# Changing a minibinder's interface with a DUF192 protein

The target is a bacterial DUF192 domain-containing protein.

Target sequence: MIGTPRLYHTTSGACLAERLEIANTAWTRLCGLMFRRALAQGHALWIRPCNGVHTFWMRFAIDVVYLDREMRIVKLIENLRPFRLTMPQRAARSVIELPAHTIVQTGIQLGDQLRAVREGA

Starting binder sequence: MEYSPEEKALMILATAILLAVLSEFDEEAEIKPDVDAETNTAYFYIKFKSGKYIEVRVNVRNLRIYVESNNEEARETALKVIKEFLGI

Structure prediction before any mutation:
Amino acid sequence: MIGTPRLYHTTSGACLAERLEIANTAWTRLCGLMFRRALAQGHALWIRPCNGVHTFWMRFAIDVVYLDREMRIVKLIENLRPFRLTMPQRAARSVIELPAHTIVQTGIQLGDQLRAVREGA
Amino acid sequence: MEYSPEEKALMILATAILLAVLSEFDEEAEIKPDVDAETNTAYFYIKFKSGKYIEVRVNVRNLRIYVESNNEEARETALKVIKEFLGI
């Protein structure tokens, strides 16, 4: 019954993802979204710790949000295609992967604050 | 069509090896990974912005490693890292 947290854009109050999965083990961080058919609208993957991502063996593009330790946005990548590797981002402590085009659709920007919240708390 | 468990395991291992190799180089690269589960082989072609390249083949069953590069230091570094990763 207990689900994953929801991801909110604190600056606007908008919900960016209804289901925020967390990858925080060596295995889950390495695998990420590998082999999945898609990342559904309203779903996101939060990889922590993380300062760079790969898209090897992925089947779809994603949007990538790099966060400092306070979950402020320090870098954005739109439409990262499969079979890419990003350079490490020194300021980043974690990364959230979102469905492609989420950044343009929601208007999130550098410096904006995000927050992960469990429902019913 | 789904990948077999054997293909997935090889792809995950290939990714881990690739990331270990790339961690030794501080420059952007384009990477073309591939696997062949029938021959238990992982393949990588890494092209750096500097013009360096590294071509790798690793047979994960018999642990034979092939590394080629236009830069001898890069070749030796990649080979050393792969051997360390595989415990040989």

All structures and binding outcomes here are computational predictions, and none has been measured.

## The binder's first helix

Does valine in place of Met11, with aspartate in place of Leu19, make a weaker or stronger partner? In this helix, Met11 rests against target Phe35 and Trp57, making a backbone hydrogen bond to the latter, while Leu19 meets target Leu85.

Result: Much weaker, by prediction, with no reliable bound structure. Valine is a poor helix former and aspartate puts charge beside a greasy residue, so either could be responsible.

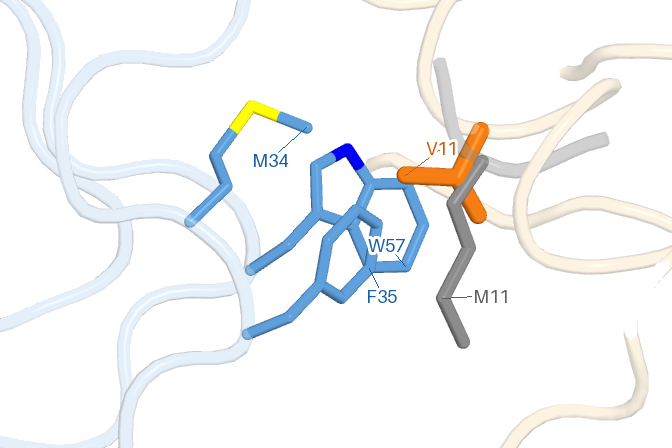
Valine (orange) in place of binder Met11 (gray), with target Met34, Phe35 and Trp57 (blue). Only one of the repeated predictions is pictured each time, with dashes for its possible hydrogen bonds; the text counts only contacts that most of the models share.

Is phenylalanine in place of Met11 tolerated as the only change? The methionine lies against target Phe35 and Trp57.

Result: No, predicted affinity falls sharply, and the binder's placement becomes uncertain. A rigid ring may be too bulky beside these two aromatics.

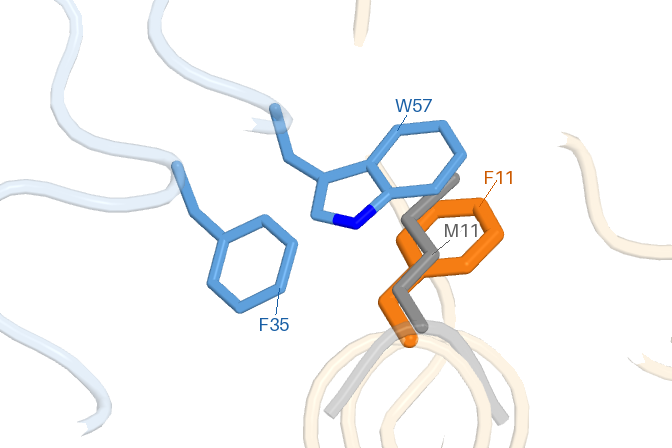
Phenylalanine in place of binder Met11, with target Phe35 and Trp57.

True or false: lysine in place of Leu18, plus arginine in place of Leu22, loosens binding? These leucines touch target Phe56 and Leu85, respectively.

Result: True, modelled binding is far weaker, and no dependable complex emerges. Positive charges probably suit this nonpolar patch poorly, though their separate effects are unknown.

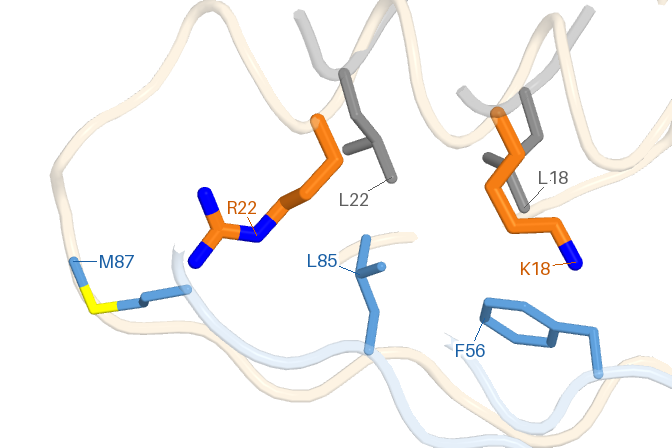
Lysine and arginine in place of binder Leu18 and Leu22, with target Phe56, Leu85 and Met87.

## Around target Met87 and Phe35

Is the binder improved by glutamine in place of Glu28, a loop residue lying against target Met87?

Result: Apparently not; predicted binding hardly moves, and the starting sequence remains the working design. Glutamine keeps the contact, suggesting that the charge is dispensable. Binder Tyr3 gains contact with target Arg59, while binder Leu22 leaves target Leu85.

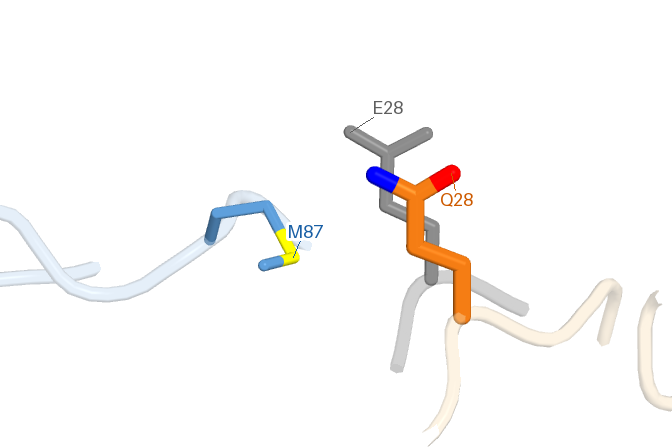
Glutamine in place of binder Glu28, with target Met87.

Claim: alanine in place of Met11, the helix residue against target Phe35 and Trp57, makes a better binder. Agree or disagree?

Result: Agree, it is predicted to bind better and becomes the working design. Alanine still touches both rings, binder Tyr3 reaches target Trp57, and binder Ile12 reaches target Leu30. Hydrogen bonds from binder positions 11 and 15 to Trp57 disappear, but the small side chain may compensate by letting the helix settle closer.

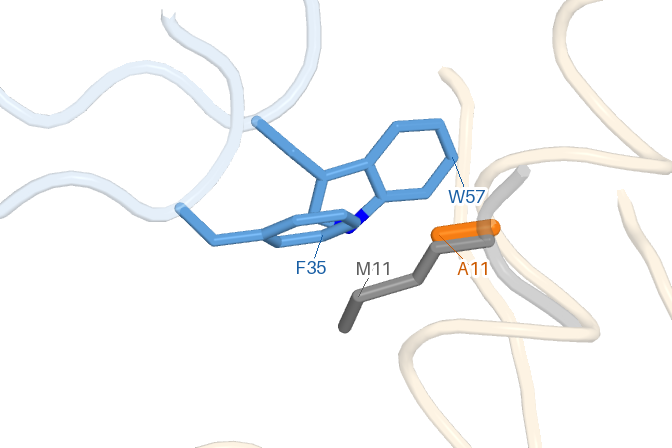
Alanine in place of binder Met11, with target Phe35 and Trp57.

Quick question: does tryptophan in place of Ile12 help? This helix residue nestles among target Trp27, Leu30, Cys31 and Phe35.

Result: No, computed binding is far worse. Tryptophan touches the same residues, so the contacts alone do not explain the drop; it may fit the space poorly.

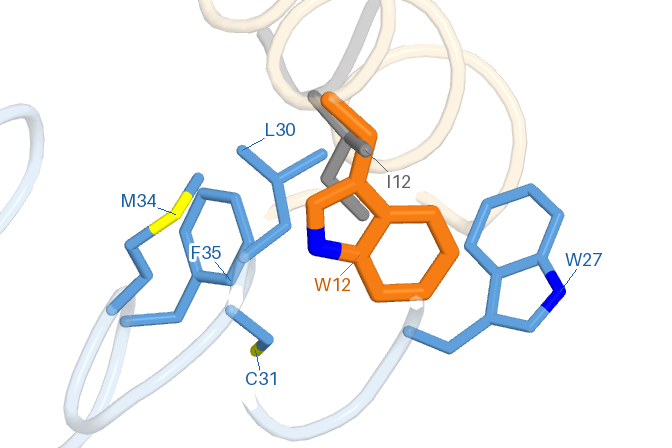
Tryptophan in place of binder Ile12, with target Trp27, Leu30, Cys31, Met34 and Phe35.

Is a design with phenylalanine in place of Lys8 and methionine in place of Ala14 a weaker or stronger partner? From the helix, Lys8 leans on target Phe35, and Ala14 grazes target Trp57.

Result: Much weaker, the prediction suggests, with no trustworthy binding arrangement. Added bulk at either position could keep the helix from seating.

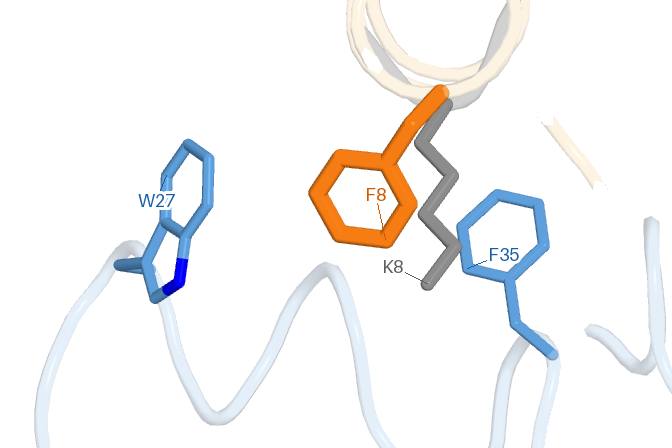
Phenylalanine in place of binder Lys8, with target Trp27 and Phe35.

Are tryptophan in place of Tyr3 and valine in place of Leu18 tolerated? Tyr3, in a loop, contacts target Phe35, Trp57 and Arg59, while Leu18 contacts target Phe56.

Result: No, much of the expected affinity is lost, and the complex is uncertain. Tryptophan might crowd its neighbours, or the shorter valine might fall short of Phe56.

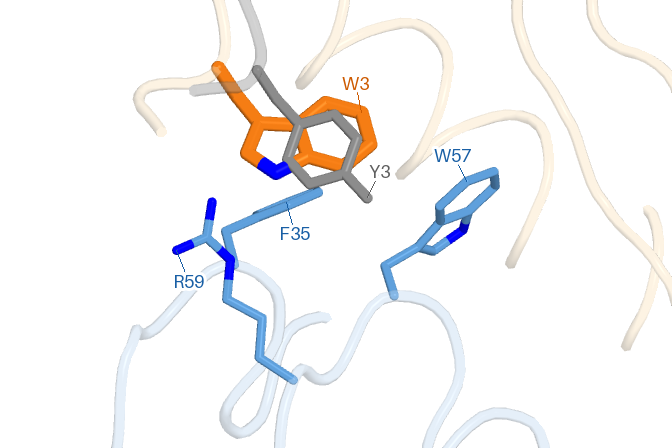
Tryptophan in place of binder Tyr3, with target Phe35, Trp57 and Arg59.

True or false: isoleucine in place of Lys8, which lies along target Phe35, gives looser binding than the working design?

Result: True, it is predicted to bind less tightly. Isoleucine still meets Phe35, but binder Leu19 loses target Leu85. Lysine's flexible chain may follow the ring better than a branched one does.

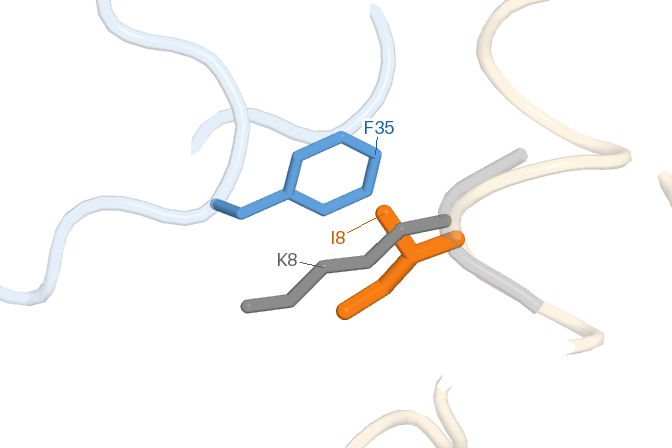
Isoleucine in place of binder Lys8, with target Phe35.

Is the binder improved by asparagine in place of Ile12, which sits among target Trp27, Leu30, Cys31 and Phe35?

Result: It appears not; modelled binding worsens greatly, leaving no credible bound structure. A polar amide is probably costly to bury in this hydrophobic patch.

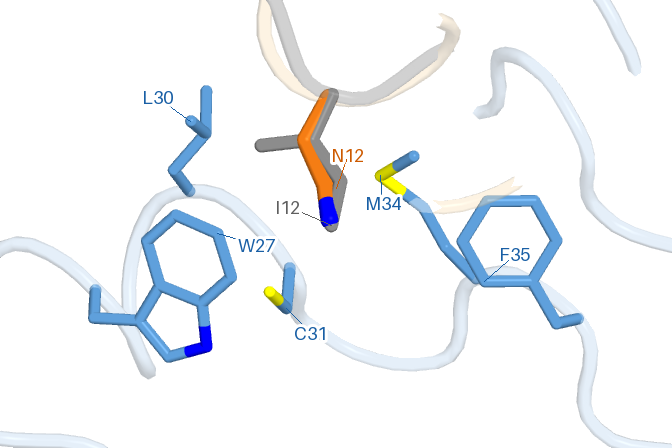
Asparagine in place of binder Ile12, with target Trp27, Leu30, Cys31, Met34 and Phe35.

Claim: asparagine in place of Ala11, with leucine in place of Glu27, beats the working design. Ala11 touches target Phe35 and Trp57, while the loop residue Glu27 only brushes target Met87. Agree or disagree?

Result: Disagree; predicted binding is far worse, and the binder cannot be placed reliably. A larger, polar residue at position 11 is the likelier cause, but neither change is tested alone.

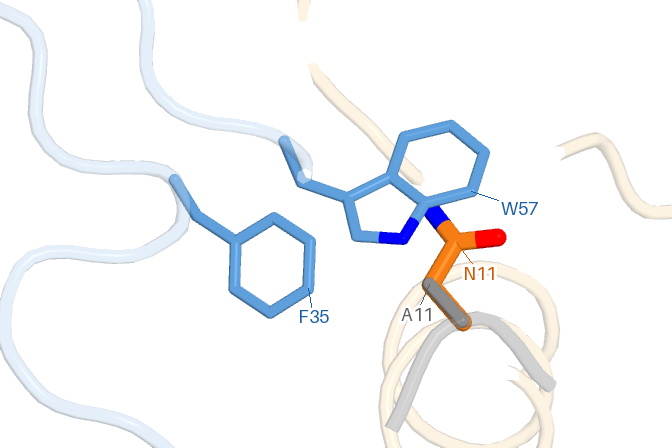
Asparagine in place of binder Ala11, with target Phe35 and Trp57.

## The binder's first strand and amino terminus

Do aspartate in place of Met1 and isoleucine in place of Pro33 help binding? Met1 makes a backbone hydrogen bond to target Arg59, and Pro33, in the strand, meets target Phe56, Trp57 and Phe83.

Result: Yes, predicted binding goes up, and both changes join Ala11 in the working design. Ile33 keeps those aromatic partners, Asp1 only skims Arg59, and binder Leu19 loses target Leu85. Isoleucine favors strands and may fill the site better, although the aspartate could also contribute.

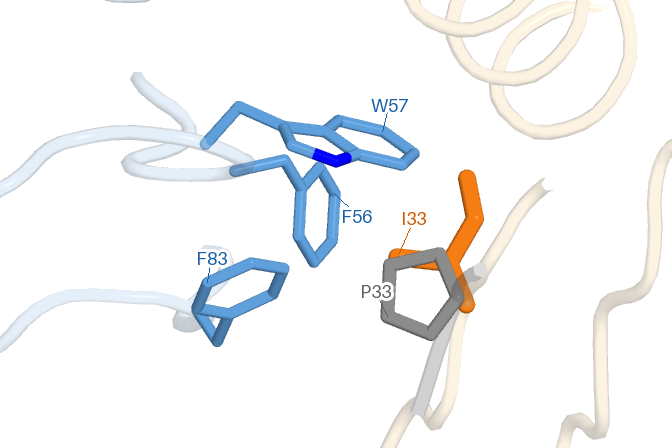
Isoleucine in place of binder Pro33, with target Phe56, Trp57 and Phe83.

Is the binder weaker or stronger with tryptophan in place of Glu2 and phenylalanine in place of Ile33? Glu2, in the terminal loop, scarcely reaches target Arg59; Ile33 contacts target Phe56, Trp57 and Phe83.

Result: Far weaker, as modelled. Trp2 lies against Arg59, binder Thr15 regains its hydrogen bond to Trp57, and binder Leu22 touches target Leu85, but Phe33 misses Phe83. The ring may fit this cluster poorly, though Trp2 could share the blame.

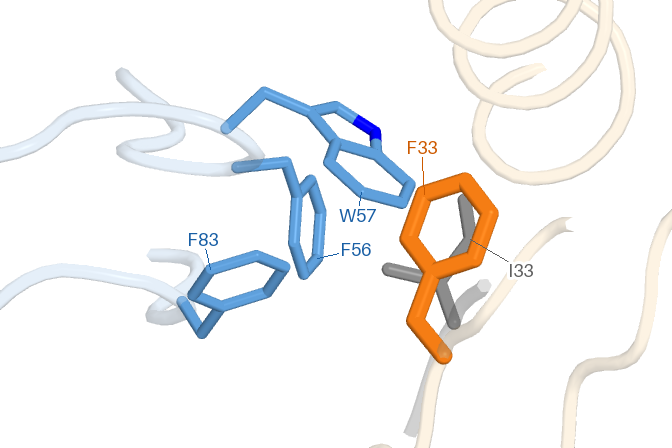
Phenylalanine in place of binder Ile33, with target Phe56, Trp57 and Phe83.

## The helix against target Phe35, Phe56 and Trp57

Can the binder take tryptophan in place of Lys8 and serine in place of Ala14 without losing affinity? Lys8 rests on target Phe35, and Ala14 just reaches target Trp57.

Result: No, computed affinity drops steeply. Both contacts persist and binder Thr15 hydrogen bonds to Trp57, yet binder Ile12 loses target Leu30 and Cys31, and Thr15 also loses Leu30. Together the changes may tilt the helix away from that patch.

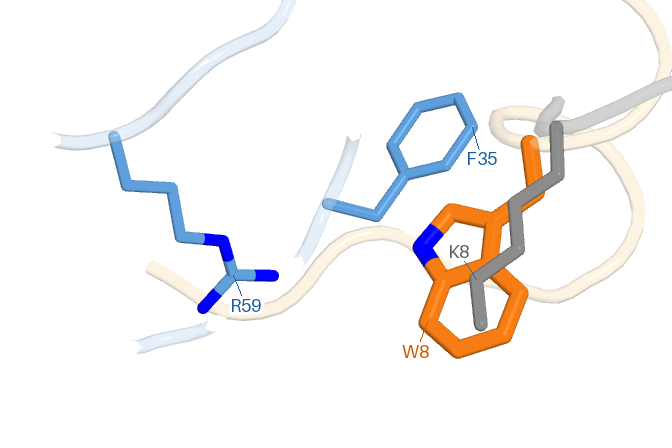
Tryptophan in place of binder Lys8, with target Phe35 and Arg59.

True or false: phenylalanine in place of Glu2, with glutamine in place of Leu18, weakens binding? Glu2 grazes target Arg59, and Leu18 sits against target Phe56.

Result: True, binding is expected to be weaker. Phe2 rests on Arg59, Gln18 keeps Phe56, and binder Thr15 hydrogen bonds to target Trp57, but binder Ile12 and Thr15 both lose target Leu30. Polar glutamine may cover Phe56 less well, though its effect is not isolated.

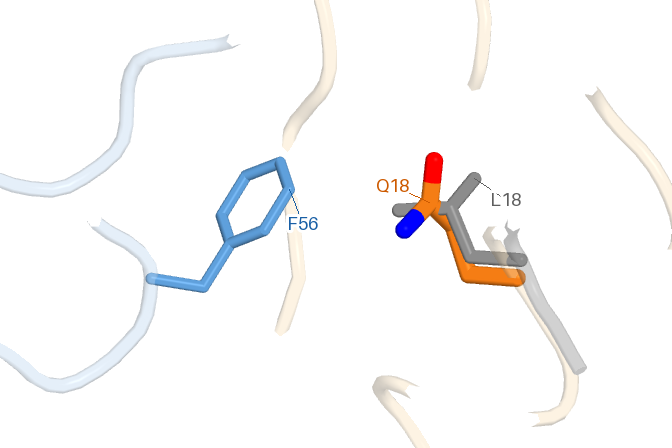
Glutamine in place of binder Leu18, with target Phe56.

Is the binder improved by leucine in place of Ala11, beside target Phe35 and Trp57?

Result: It appears not; predicted binding is far poorer, with no convincing complex. Leucine is hydrophobic and favors helices, so its bulk is the likely problem.

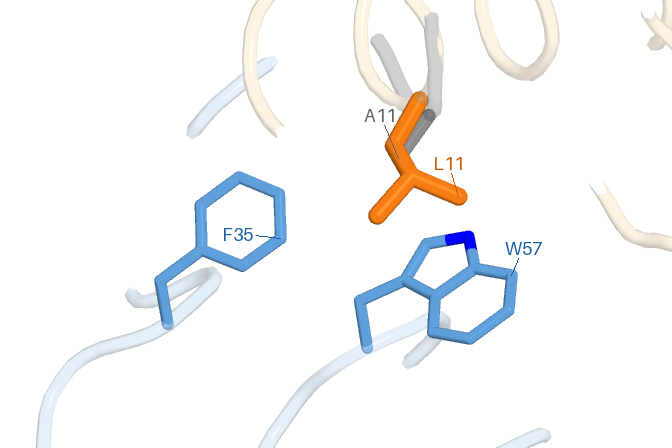
Leucine in place of binder Ala11, with target Phe35 and Trp57.

## Around target Met87, Trp57 and Arg59

Claim: glutamine in place of Glu27, a loop residue in marginal contact with target Met87, makes a better binder. Agree or disagree?

Result: Disagree; computed binding is about equal, so Glu27 stays. Glutamine's contact is just as faint, suggesting that the charge here matters little.

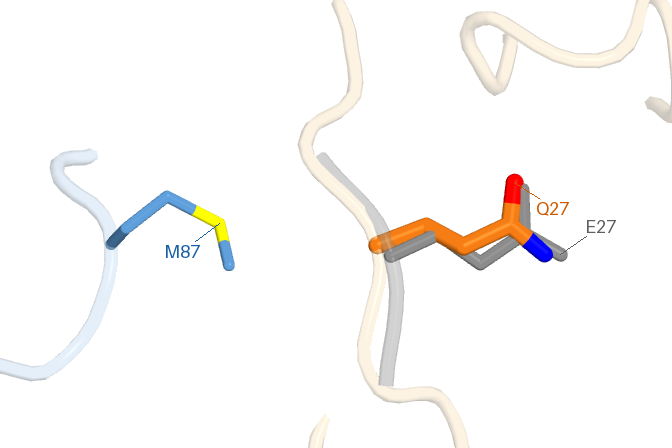
Glutamine in place of binder Glu27, with target Met87.

Quick question: do methionine in place of Ala11 and glutamine in place of Glu28 help? Ala11 contacts target Phe35 and Trp57, and Glu28 contacts target Met87.

Result: No, predicted binding is worse. Those contacts remain, and the hydrogen bonds from binder positions 11 and 15 to Trp57 return, but binder Tyr3 loses Trp57 and binder Ile12 loses target Leu30. Methionine is the probable cause, since Gln28 alone makes little difference in the starting design.

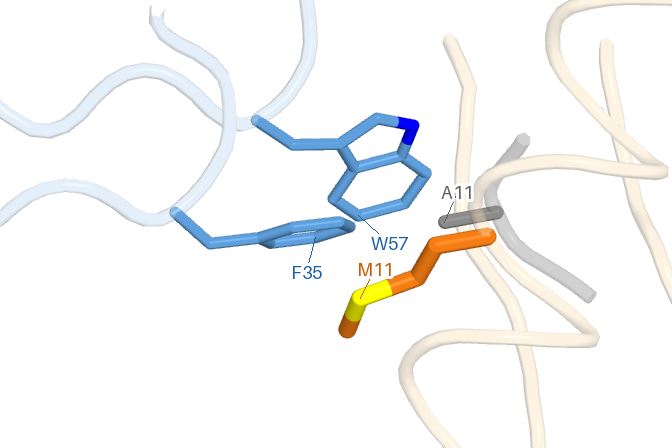
Methionine in place of binder Ala11, with target Phe35 and Trp57.

Do glutamate in place of Asp1 and aspartate in place of Glu2 make a weaker or stronger partner? Both existing loop residues only brush target Arg59.

Result: Apparently neither; predicted binding is about the same, and neither change is kept. Asp2 forms salt bridges with target Arg37 and Arg59, but these may be worth little at a flexible chain end where water competes.

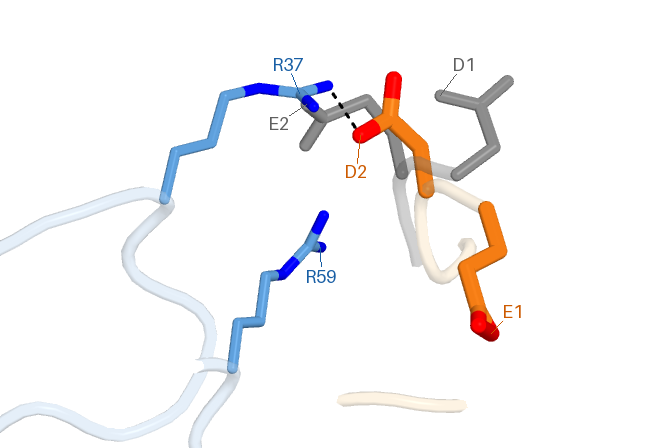
Glutamate and aspartate in place of binder Asp1 and Glu2, with target Arg37 and Arg59.

## The whole interface

The best design overall carries aspartate in place of Met1, alanine in place of Met11 and isoleucine in place of Pro33. It is predicted to bind far better than the start, with a confidently modelled interface.

Final sequence: DEYSPEEKALAILATAILLAVLSEFDEEAEIKIDVDAETNTAYFYIKFKSGKYIEVRVNVRNLRIYVESNNEEARETALKVIKEFLGI

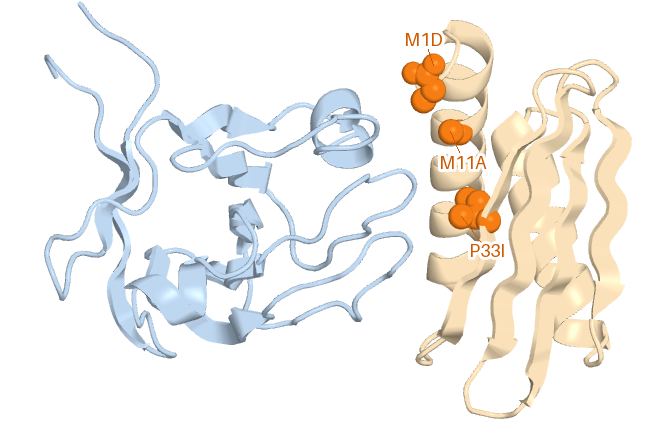
The final complex, with the target pale blue, the binder pale orange and the changed side chains as orange spheres.

What does this target want from a binder? The predictions favor a close, largely hydrophobic fit. On the binder's helix, that means small Ala11 against target Phe35 and Trp57, and medium-sized, nonpolar Ile12 among target Trp27, Leu30, Cys31 and Phe35. Binder Tyr3 and flexible Lys8 also cover Phe35, while binder Thr15 meets target Leu30 and His54, and binder Leu18 covers target Phe56.

On the strand, the favored design sets branched, nonpolar Ile31, Ile33 and Val35 against the target's aromatic cluster of Phe56, Trp57 and Phe83, although Ile33's benefit is seen only alongside Asp1.

The predictions argue against larger residues at binder position 11, very bulky or polar ones at 12, and bulky hydrophobic ones at 8. Paired changes also caution against polarity at 18, charge at 19 or 22, and an aromatic ring at 33. Extra hydrogen bonds to target Trp57 and salt bridges at the edge bring no evident predicted gain, so snug packing appears to matter more.